# Mutating a nanobody against archaeal translation initiation factor 1A

Target, archaeal translation initiation factor 1A: MADQDDGEQDIGRVKTPRGEQVLGIVLRKEGGGKYRVYCTDGNKRICRIPGSKKRGLWVKRDSVVLIEPWDIQGDEKGDIVESYSQAQTEWLEDRDYLDEISEFL

Starting binder, a nanobody (VHH): QVQLQESGGGLVQAGGSLRLSCKASGITISNYDLTWYRQAPGKERELVALIWRTGGIYTVDSVKGRFTISRDNVQNTVYLEMNNLKPEDTAVYYCNADNGKSDLDYWGQGTQVTVSS

Predicted starting complex, target first:
């Protein structure tokens, strides 16, 4: 896929990682609103959906997500701040954003 | 071959205490993230407590302050100290070891904890 202008009108804008953000794939629900996420930096994190996003985000096993690591224990904990549709996941994969988690896709 | 063996479960009155043990063989637990899960009848399995190989600890809010995960790398054993037990803690408790880089993990057979009111 070339870029967002012509070939991506149905997928919307695809947010990419900024700062310390990483992408990941949800391996399982851990209960209590927590998810185990395998991330592109090689870390598995316990992640939550922050309260401000709970009504707008729905994630399940195999969802591709954007993770904001916590300031404390950031290699181990994070917030899920976006989830991606299948089309958005393919967009990310085509641009090599998902190489580190490709075995799960 | 890798084996995780839980023990220490049983029947206990509300307010009581138990210590679960999970002895590992075939792996060195210091190289693994170690998790206790539980599953009550008719409910999904849920994480209770996790100790990362780095020593970081996560405990779910419903048991925070009552349950403590720890490990003994010399005995190759992970523990769950459970205090002030409540009937809602009744479940089968499972030990899990995960090496952090692959989807390969190991599970124990589980030990039953029953808390009577």
């Amino acid at each position: 896929m070339a870029d967002q202008d012509d070939g991506e009108q149905d997928i919307g804008r695809v947010k990419t990682p900024r700062g310390e953000q990483v992408l990941g794939i949800v391996l399982r629900k851990e209960g209590g609103g927590k998810y185990r996420v395998y991330c592109t930096d090689g870390n598995k994190r316990i992640c939550r959906i922050p309260g401000s996003k709970k009504r707008g985000l729905w994630v399940k096993r195999d969802s591709v997500v954007l993770i904001e690591p916590w300031d404390i224990q950031g290699d181990e904990k994070g917030d899920i701040v976006e989830s991606y549709s299948q089309a958005q996941t393919e967009w990310l994969e085509d641009r090599d954003y998902l190489d580190e988690i490709s075995e799960f896709l | 071959q890798v084996q995780l063996q839980e023990s220490g479960g049983g029947l206990v009155q509300a307010g009581g205490s138990l210590r679960l043990s999970c002895k590992a063989s075939g792996i060195t637990i210091s190289n693994y993230d170690l998790t206790w899960y539980r599953q009550a009848p008719g409910k999904e399995r849920e994480l209770v407590a996790l100790i990362w190989r780095t020593g970081g600890i996560y405990t779910v809010d419903s048991v925070k302050g009552r349950f403590t995960i720890s490990r003994d790398n010399v005995q190759n054993t992970v523990y769950l100290e459970m205090n002030n037990l409540k009937p809602e803690d009744t479940a089968v408790y499972y030990c899990n070891a995960d090496n952090g880089k692959s989807d390969l993990d190991y599970w124990g057979q589980g030990t039953q904890v029953t808390v009577s009111s």

The site lay mainly on the target's strands, where basic R28, K34, R36, K44 and K77 accompanied hydrophobic I46 and acidic E30. It extended to E76 in a loop and F104 in a helix. The binder's CDR2 covered target I46 with L50, W52 and Y58, its CDR3 offered D98 and D105 to the basic residues, and its framework met target E30 through Y37 and L47.

All structures and binding outcomes here were computed, and none was tested by experiment. Numbering is sequential along each chain and follows no antibody scheme. Each variant was built on and compared with the best design so far, called the template.

## L50E and I57Y

Together, L50E and I57Y made predicted binding much weaker. In CDR2, L50 had rested against target I46, while I57 only grazed target Q73 and K77. The variant could not be placed reliably. A carboxylate against a hydrophobic side chain was a plausible cause, but the two mutations could not be separated.

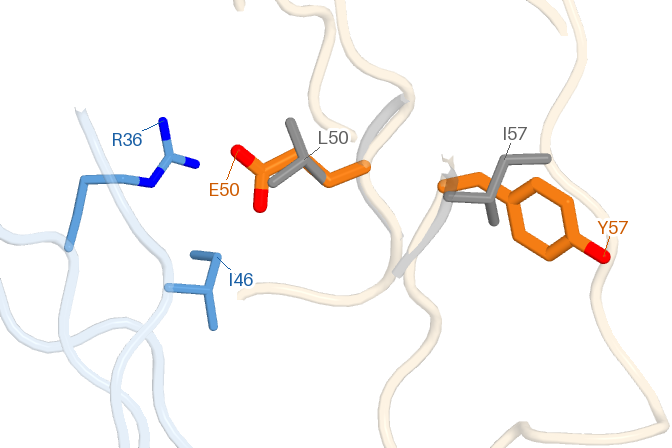
L50E and I57Y laid onto the earlier pose near target R36 and I46, with old side chains gray, new ones orange and target residues blue. Dashes in these pictures mark polar contacts in a single prediction; the description keeps to bonds found in a majority of the models.

## G56S and D98E

Our model estimated that G56S with D98E boosted binding. G56 in CDR2 had hardly met the target, whereas serine hydrogen-bonded to target E76, which lost its bond to binder T54. In CDR3, the longer E98 kept the salt bridges to target R36 and K44.

The pose shifted, pairing binder D33 with target K44 and bringing binder W52 against target R36. Either mutation could have been responsible for the gain, and both entered the template.

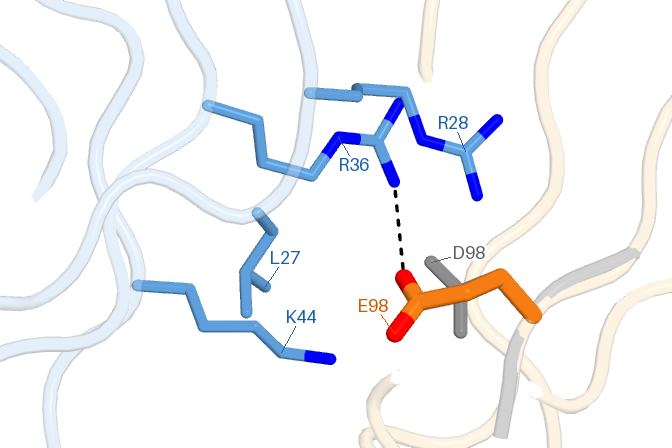
D98E, with the old binder laid onto the new pose, near target L27, R28, R36 and K44.

## S56E

Here S56E sharply lowered predicted binding. The serine's hydrogen bond to target E76 gave way to an uncertain pose. Glutamate probably failed because it replaced a small hydrogen-bond donor with a longer side chain carrying the same charge as E76.

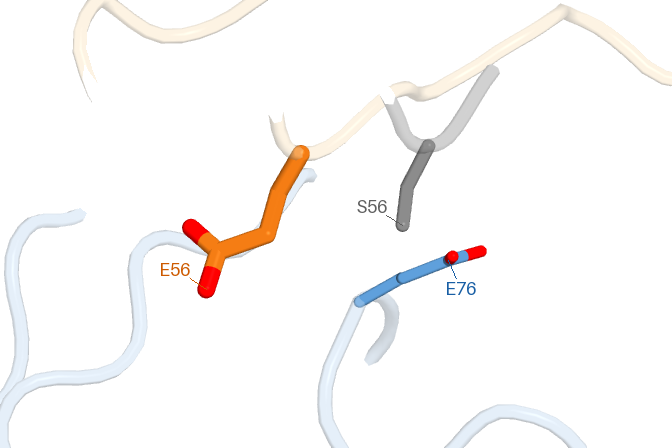
S56E beside target E76.

## L50T and W52M

Carrying L50T and W52M, the modelled complex appeared far less stable than the template's. L50 had covered target I46, and W52 had spread across target R36, K44, R45 and I46. No dependable pose emerged. Both replacements were smaller and may have left this surface poorly covered, though their separate effects were unknown.

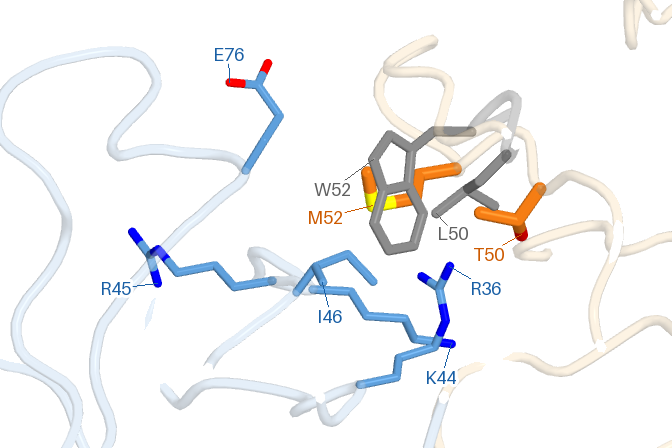
L50T and W52M near target R36, K44, R45, I46 and E76.

## L50D

With L50D in place, the binder was predicted to underperform the template by a wide margin. Leucine's contact with target I46 disappeared along with any well-defined pose. This single mutation suggested that position 50 needed a nonpolar side chain, since burying aspartate costs it water that an isoleucine cannot replace.

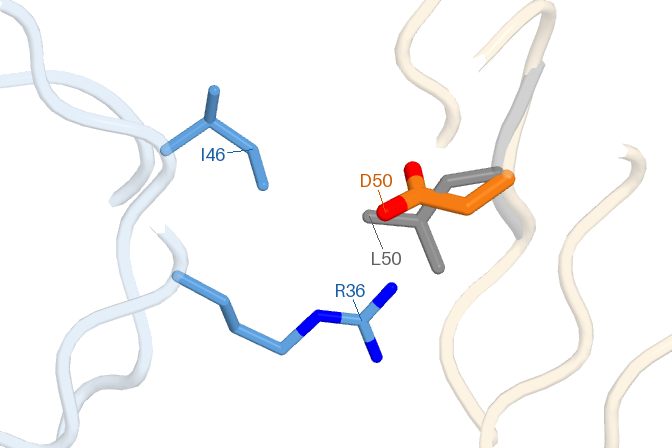
L50D laid onto the earlier pose near target R36 and I46.

## K101Y

The computed effect of K101Y was unfavorable for binding. K101 in CDR3 had only brushed target F104, and tyrosine found no lasting partner. These contacts explained little, although losing a positive charge near target E103 may have mattered.

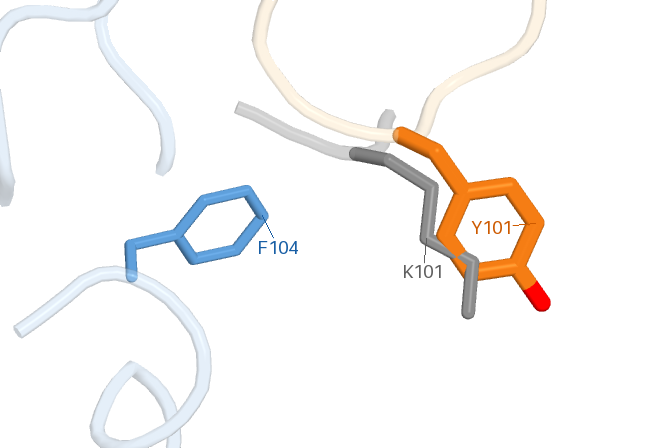
K101Y near target F104.

## Y58R

Y58R made predicted binding much weaker. The CDR2 tyrosine had lain against target I46 and K77, and the arginine variant had no credible placement. The mutation removed a flat ring and put positive charge near a target lysine, either of which could have hurt.

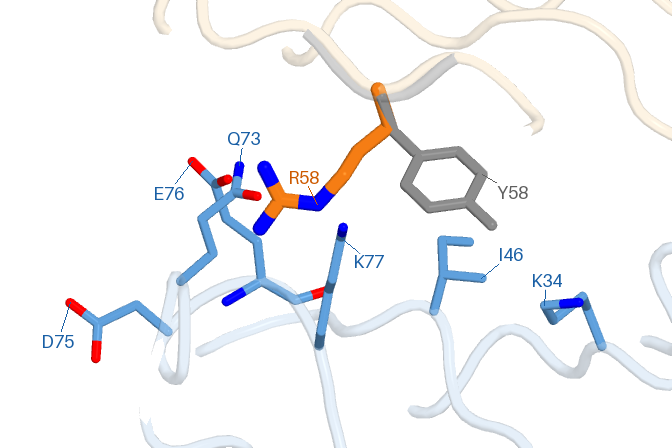
Y58R laid onto the earlier pose near target K34, I46, E76 and K77.

## S56R

Our model estimated that S56R greatly diminished binding. Arginine replaced the serine's hydrogen bond with a salt bridge and close contact to target E76. Binder K101 also reached target E103, while binder W52 lost target R45. The new contacts looked attractive and did not explain the result. With glutamate also disfavored, size may have mattered more than charge at position 56.

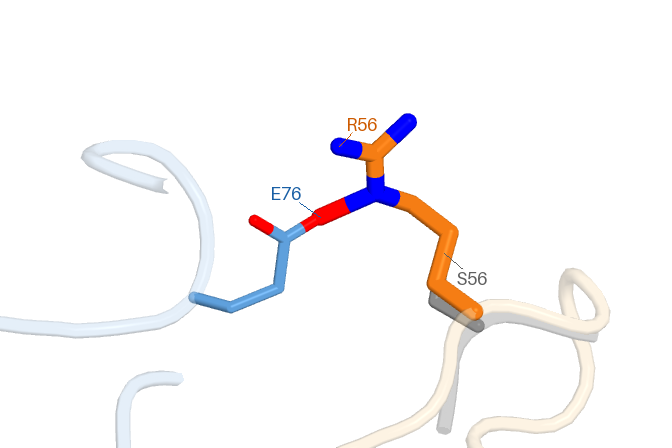
S56R beside target E76.

## G100S

Here G100S raised predicted binding and joined the template. In CDR3, glycine had lightly touched target K44 and F104, and serine was just as marginal, near target Y38, G42 and K44.

The pose moved, however. Binder W52 gained a hydrogen bond to the backbone of target K44 and contact with target E76. Binder D33 switched from target K44 to R36, and binder T35 lost its bond to R36. The benefit was probably indirect, perhaps because serine restricted the loop's backbone.

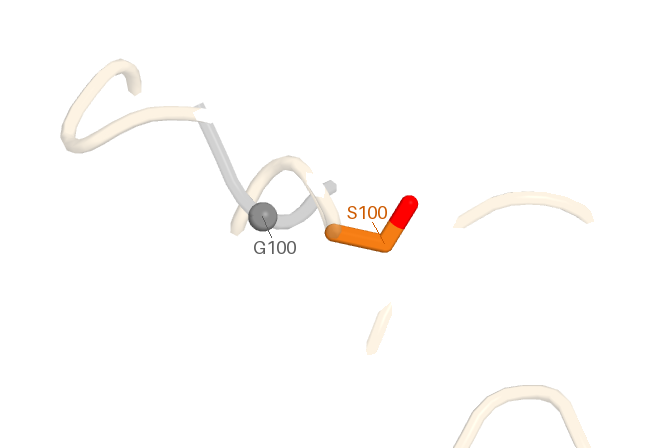
G100S, with the old binder laid onto the new pose.

## S56R on the G100S template

Carrying S56R, the modelled complex appeared far less stable than the updated template's. S56 had been nestled against target E76 and hydrogen-bonded to it, and this time arginine yielded no trustworthy pose. The shifted interface still seemed to have little room for a long side chain here.

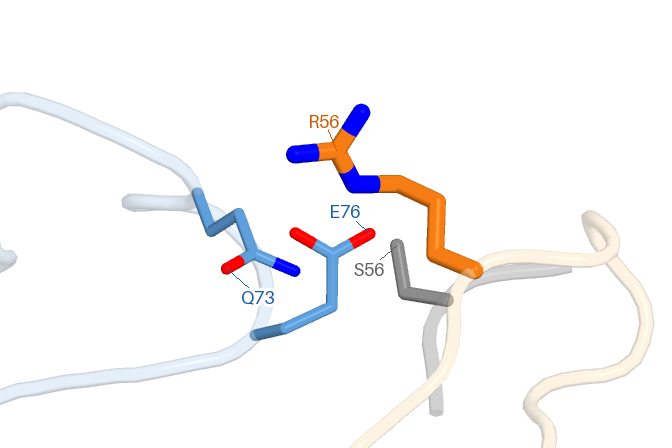
S56R near target Q73 and E76.

## Y58W

With Y58W in place, the binder was predicted to fall far short of the template. Tyrosine had leaned on target I46, but with tryptophan the binder's position was unresolved. Aromatic character alone was evidently insufficient, and the larger indole may not have fitted.

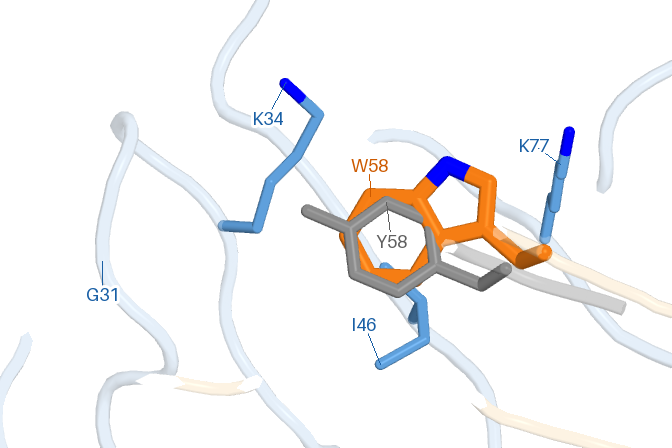
Y58W near target G31, K34, I46 and K77.

## W52H

The computed effect of W52H was strongly unfavorable for binding. Tryptophan had contacted target I46 and E76 while hydrogen-bonding to the backbone of target K44. The histidine variant did not settle into a clear pose. Histidine can also donate a hydrogen bond, so the indole's breadth and reach were probably what mattered.

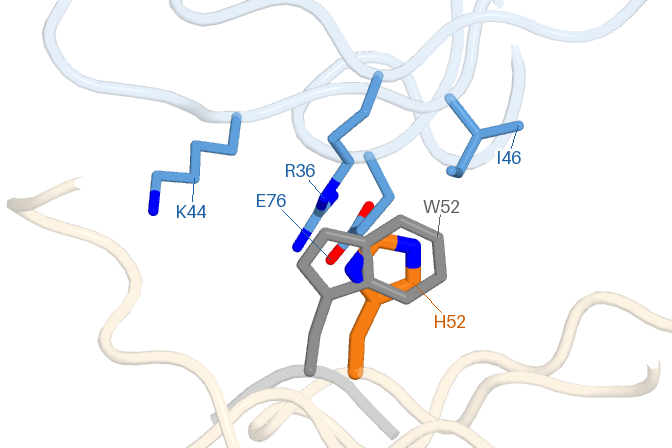
W52H near target R36, K44, I46 and E76.

## D33S

D33S made predicted binding much weaker. This CDR1 aspartate had formed a salt bridge with target R36, whereas serine held no consistent contact. Binder S56 also lost its bond to target E76, and a new contact between binder Y58 and target K34 did not compensate. A neutral hydroxyl seemed a poor substitute for charge at this basic patch.

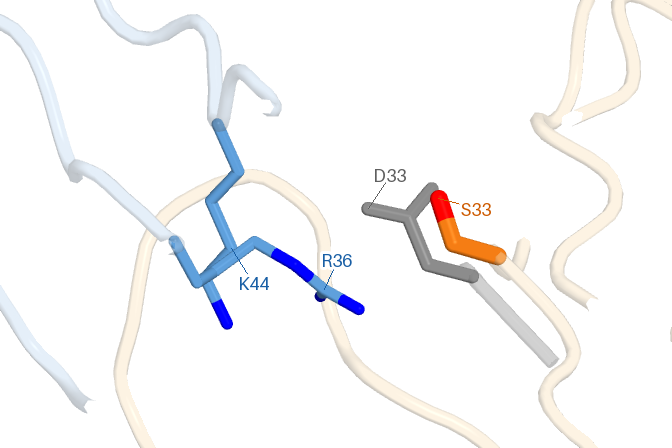
D33S near target R36 and K44.

## E98D

Our model estimated that E98D diminished binding. Glutamate had formed salt bridges with target R28, R36 and K44, but aspartate reached only K44. Binder D33 also lost its bridge to R36, and binder N99 its backbone hydrogen bond to K44. Since charge was unchanged, this reversal suggested that glutamate's extra methylene was useful, at least on this template.

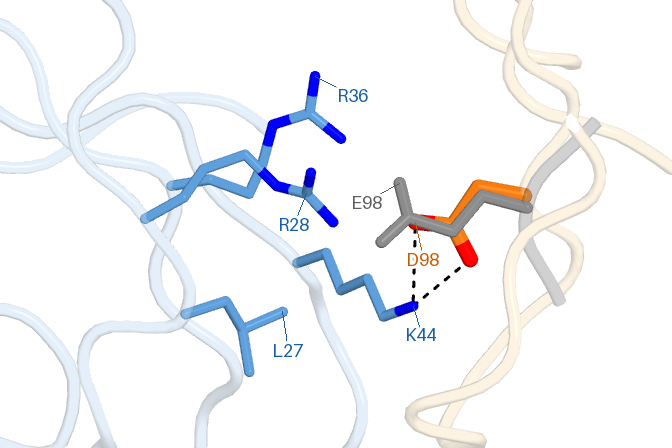
E98D near target L27, R28, R36 and K44.

## K101R

Here K101R kept predicted binding about steady, and the template retained lysine. Lysine had skimmed target Y38 and E103, and arginine similarly skimmed target Y38, K44 and F104. Set beside K101Y, this hinted that a flexible, positive side chain suited the position.

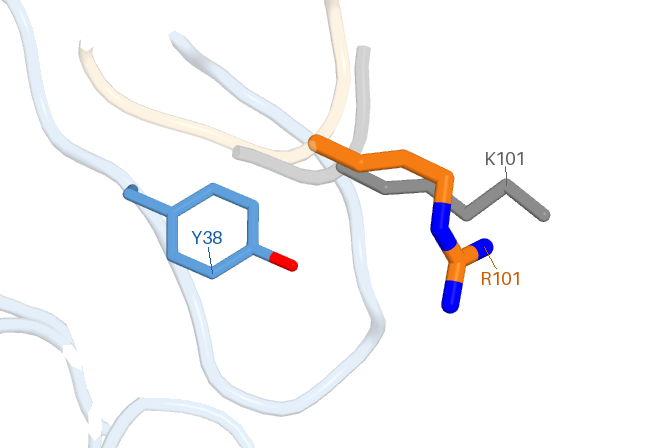
K101R near target Y38.

## L50T and Y58E

Carrying L50T and Y58E, the modelled complex appeared far less stable than the template's. Both original residues had contacted target I46, and the variant had no convincing pose. Stripping nonpolar cover from that isoleucine was a likely cause, but neither mutation could be blamed alone.

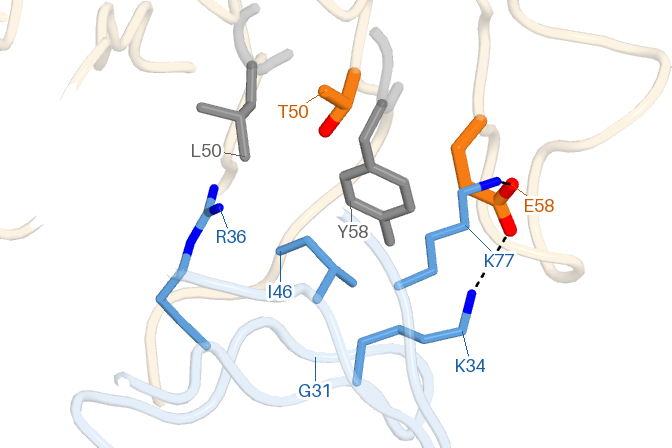
L50T and Y58E near target G31, K34, R36, I46 and K77.

## L50Q

With L50Q in place, the binder was predicted to trail the template badly. Leucine's contact with target I46 again gave way to an undetermined pose. Glutamine is neutral and near leucine in size, so polarity, even without charge, appeared to be poorly tolerated here.

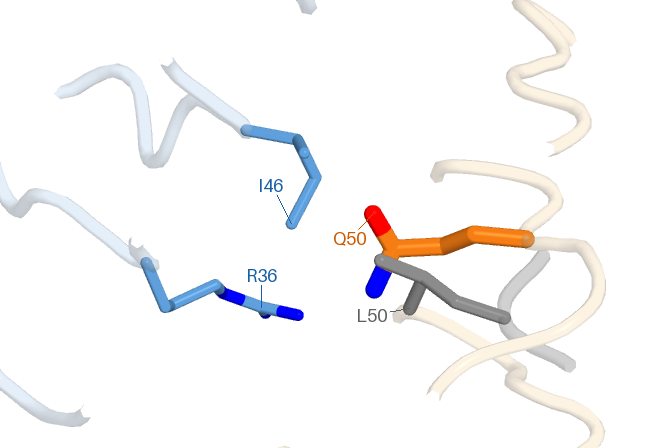
L50Q near target R36 and I46.

## Y58F

The computed effect of Y58F was roughly neutral for binding, and tyrosine stayed in the template. Phenylalanine preserved the contact with target I46 and also met target K34 and K77. The hydroxyl thus seemed dispensable, while the other replacements pointed to a need for a ring of this size.

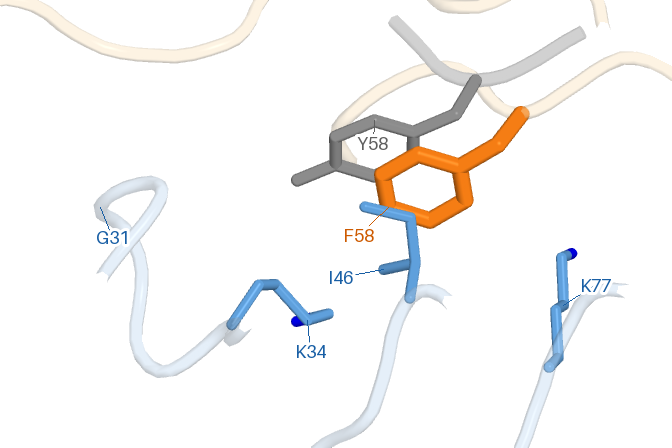
Y58F near target G31, K34, I46 and K77.

## S102G

S102G made predicted binding much stronger and was carried forward. In CDR3, serine had made a backbone hydrogen bond to target K44, while glycine had only glancing contact with target L27, K44 and F104.

Elsewhere, binder T35 and Y37 gained hydrogen bonds to target R36, and binder D33 returned from R36 to K44. Binder W52 lost its bond to the K44 backbone. Glycine's freedom may have let the loop and its neighbors settle better, though this exchange of contacts did not clearly account for so large a gain.

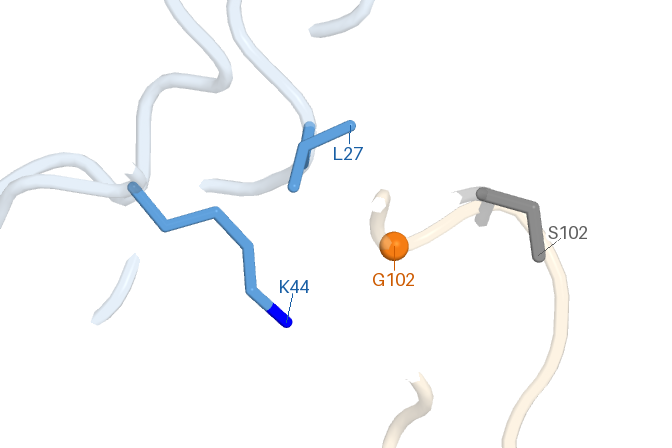
S102G, with the old binder laid onto the new pose, near target L27 and K44.

## The resulting design

The best design carried G56S, D98E, G100S and S102G. Its modelled interface was confident, and its predicted binding was far better than that of the starting nanobody.

Final sequence: QVQLQESGGGLVQAGGSLRLSCKASGITISNYDLTWYRQAPGKERELVALIWRTGSIYTVDSVKGRFTISRDNVQNTVYLEMNNLKPEDTAVYYCNAENSKGDLDYWGQGTQVTVSS

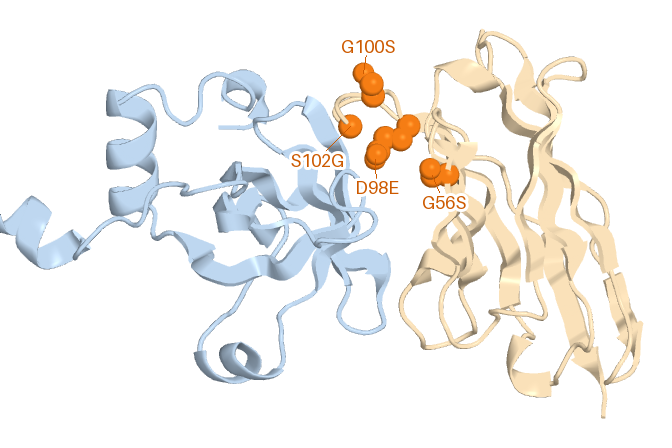
The final complex, with the target pale blue, the binder pale orange and side chains that differ from the start as orange spheres.

## What this target wants from a binder

The predictions favored nonpolar cover over target I46: leucine at binder position 50, tryptophan at 52, and tyrosine or phenylalanine at 58. They also favored acids facing target R28, R36 and K44, with aspartate at binder position 33 and the longer glutamate at 98. At binder position 56, a small serine suited target E76.

In CDR3, the models preferred S100 and G102, apparently for indirect effects, and accepted lysine or arginine at 101. In the final model, binder K101 paired with target E103. Binder Y37 and L47 held target E30, and binder D105 bridged to target R28, but those positions were never varied.

The predictions argued against polar residues at binder position 50, a smaller side chain at 52, tryptophan or charge at 58, tyrosine at 101, and removing the acid at 33 or shortening it at 98. Long charged residues at 56 were also disfavored, even when one formed a salt bridge.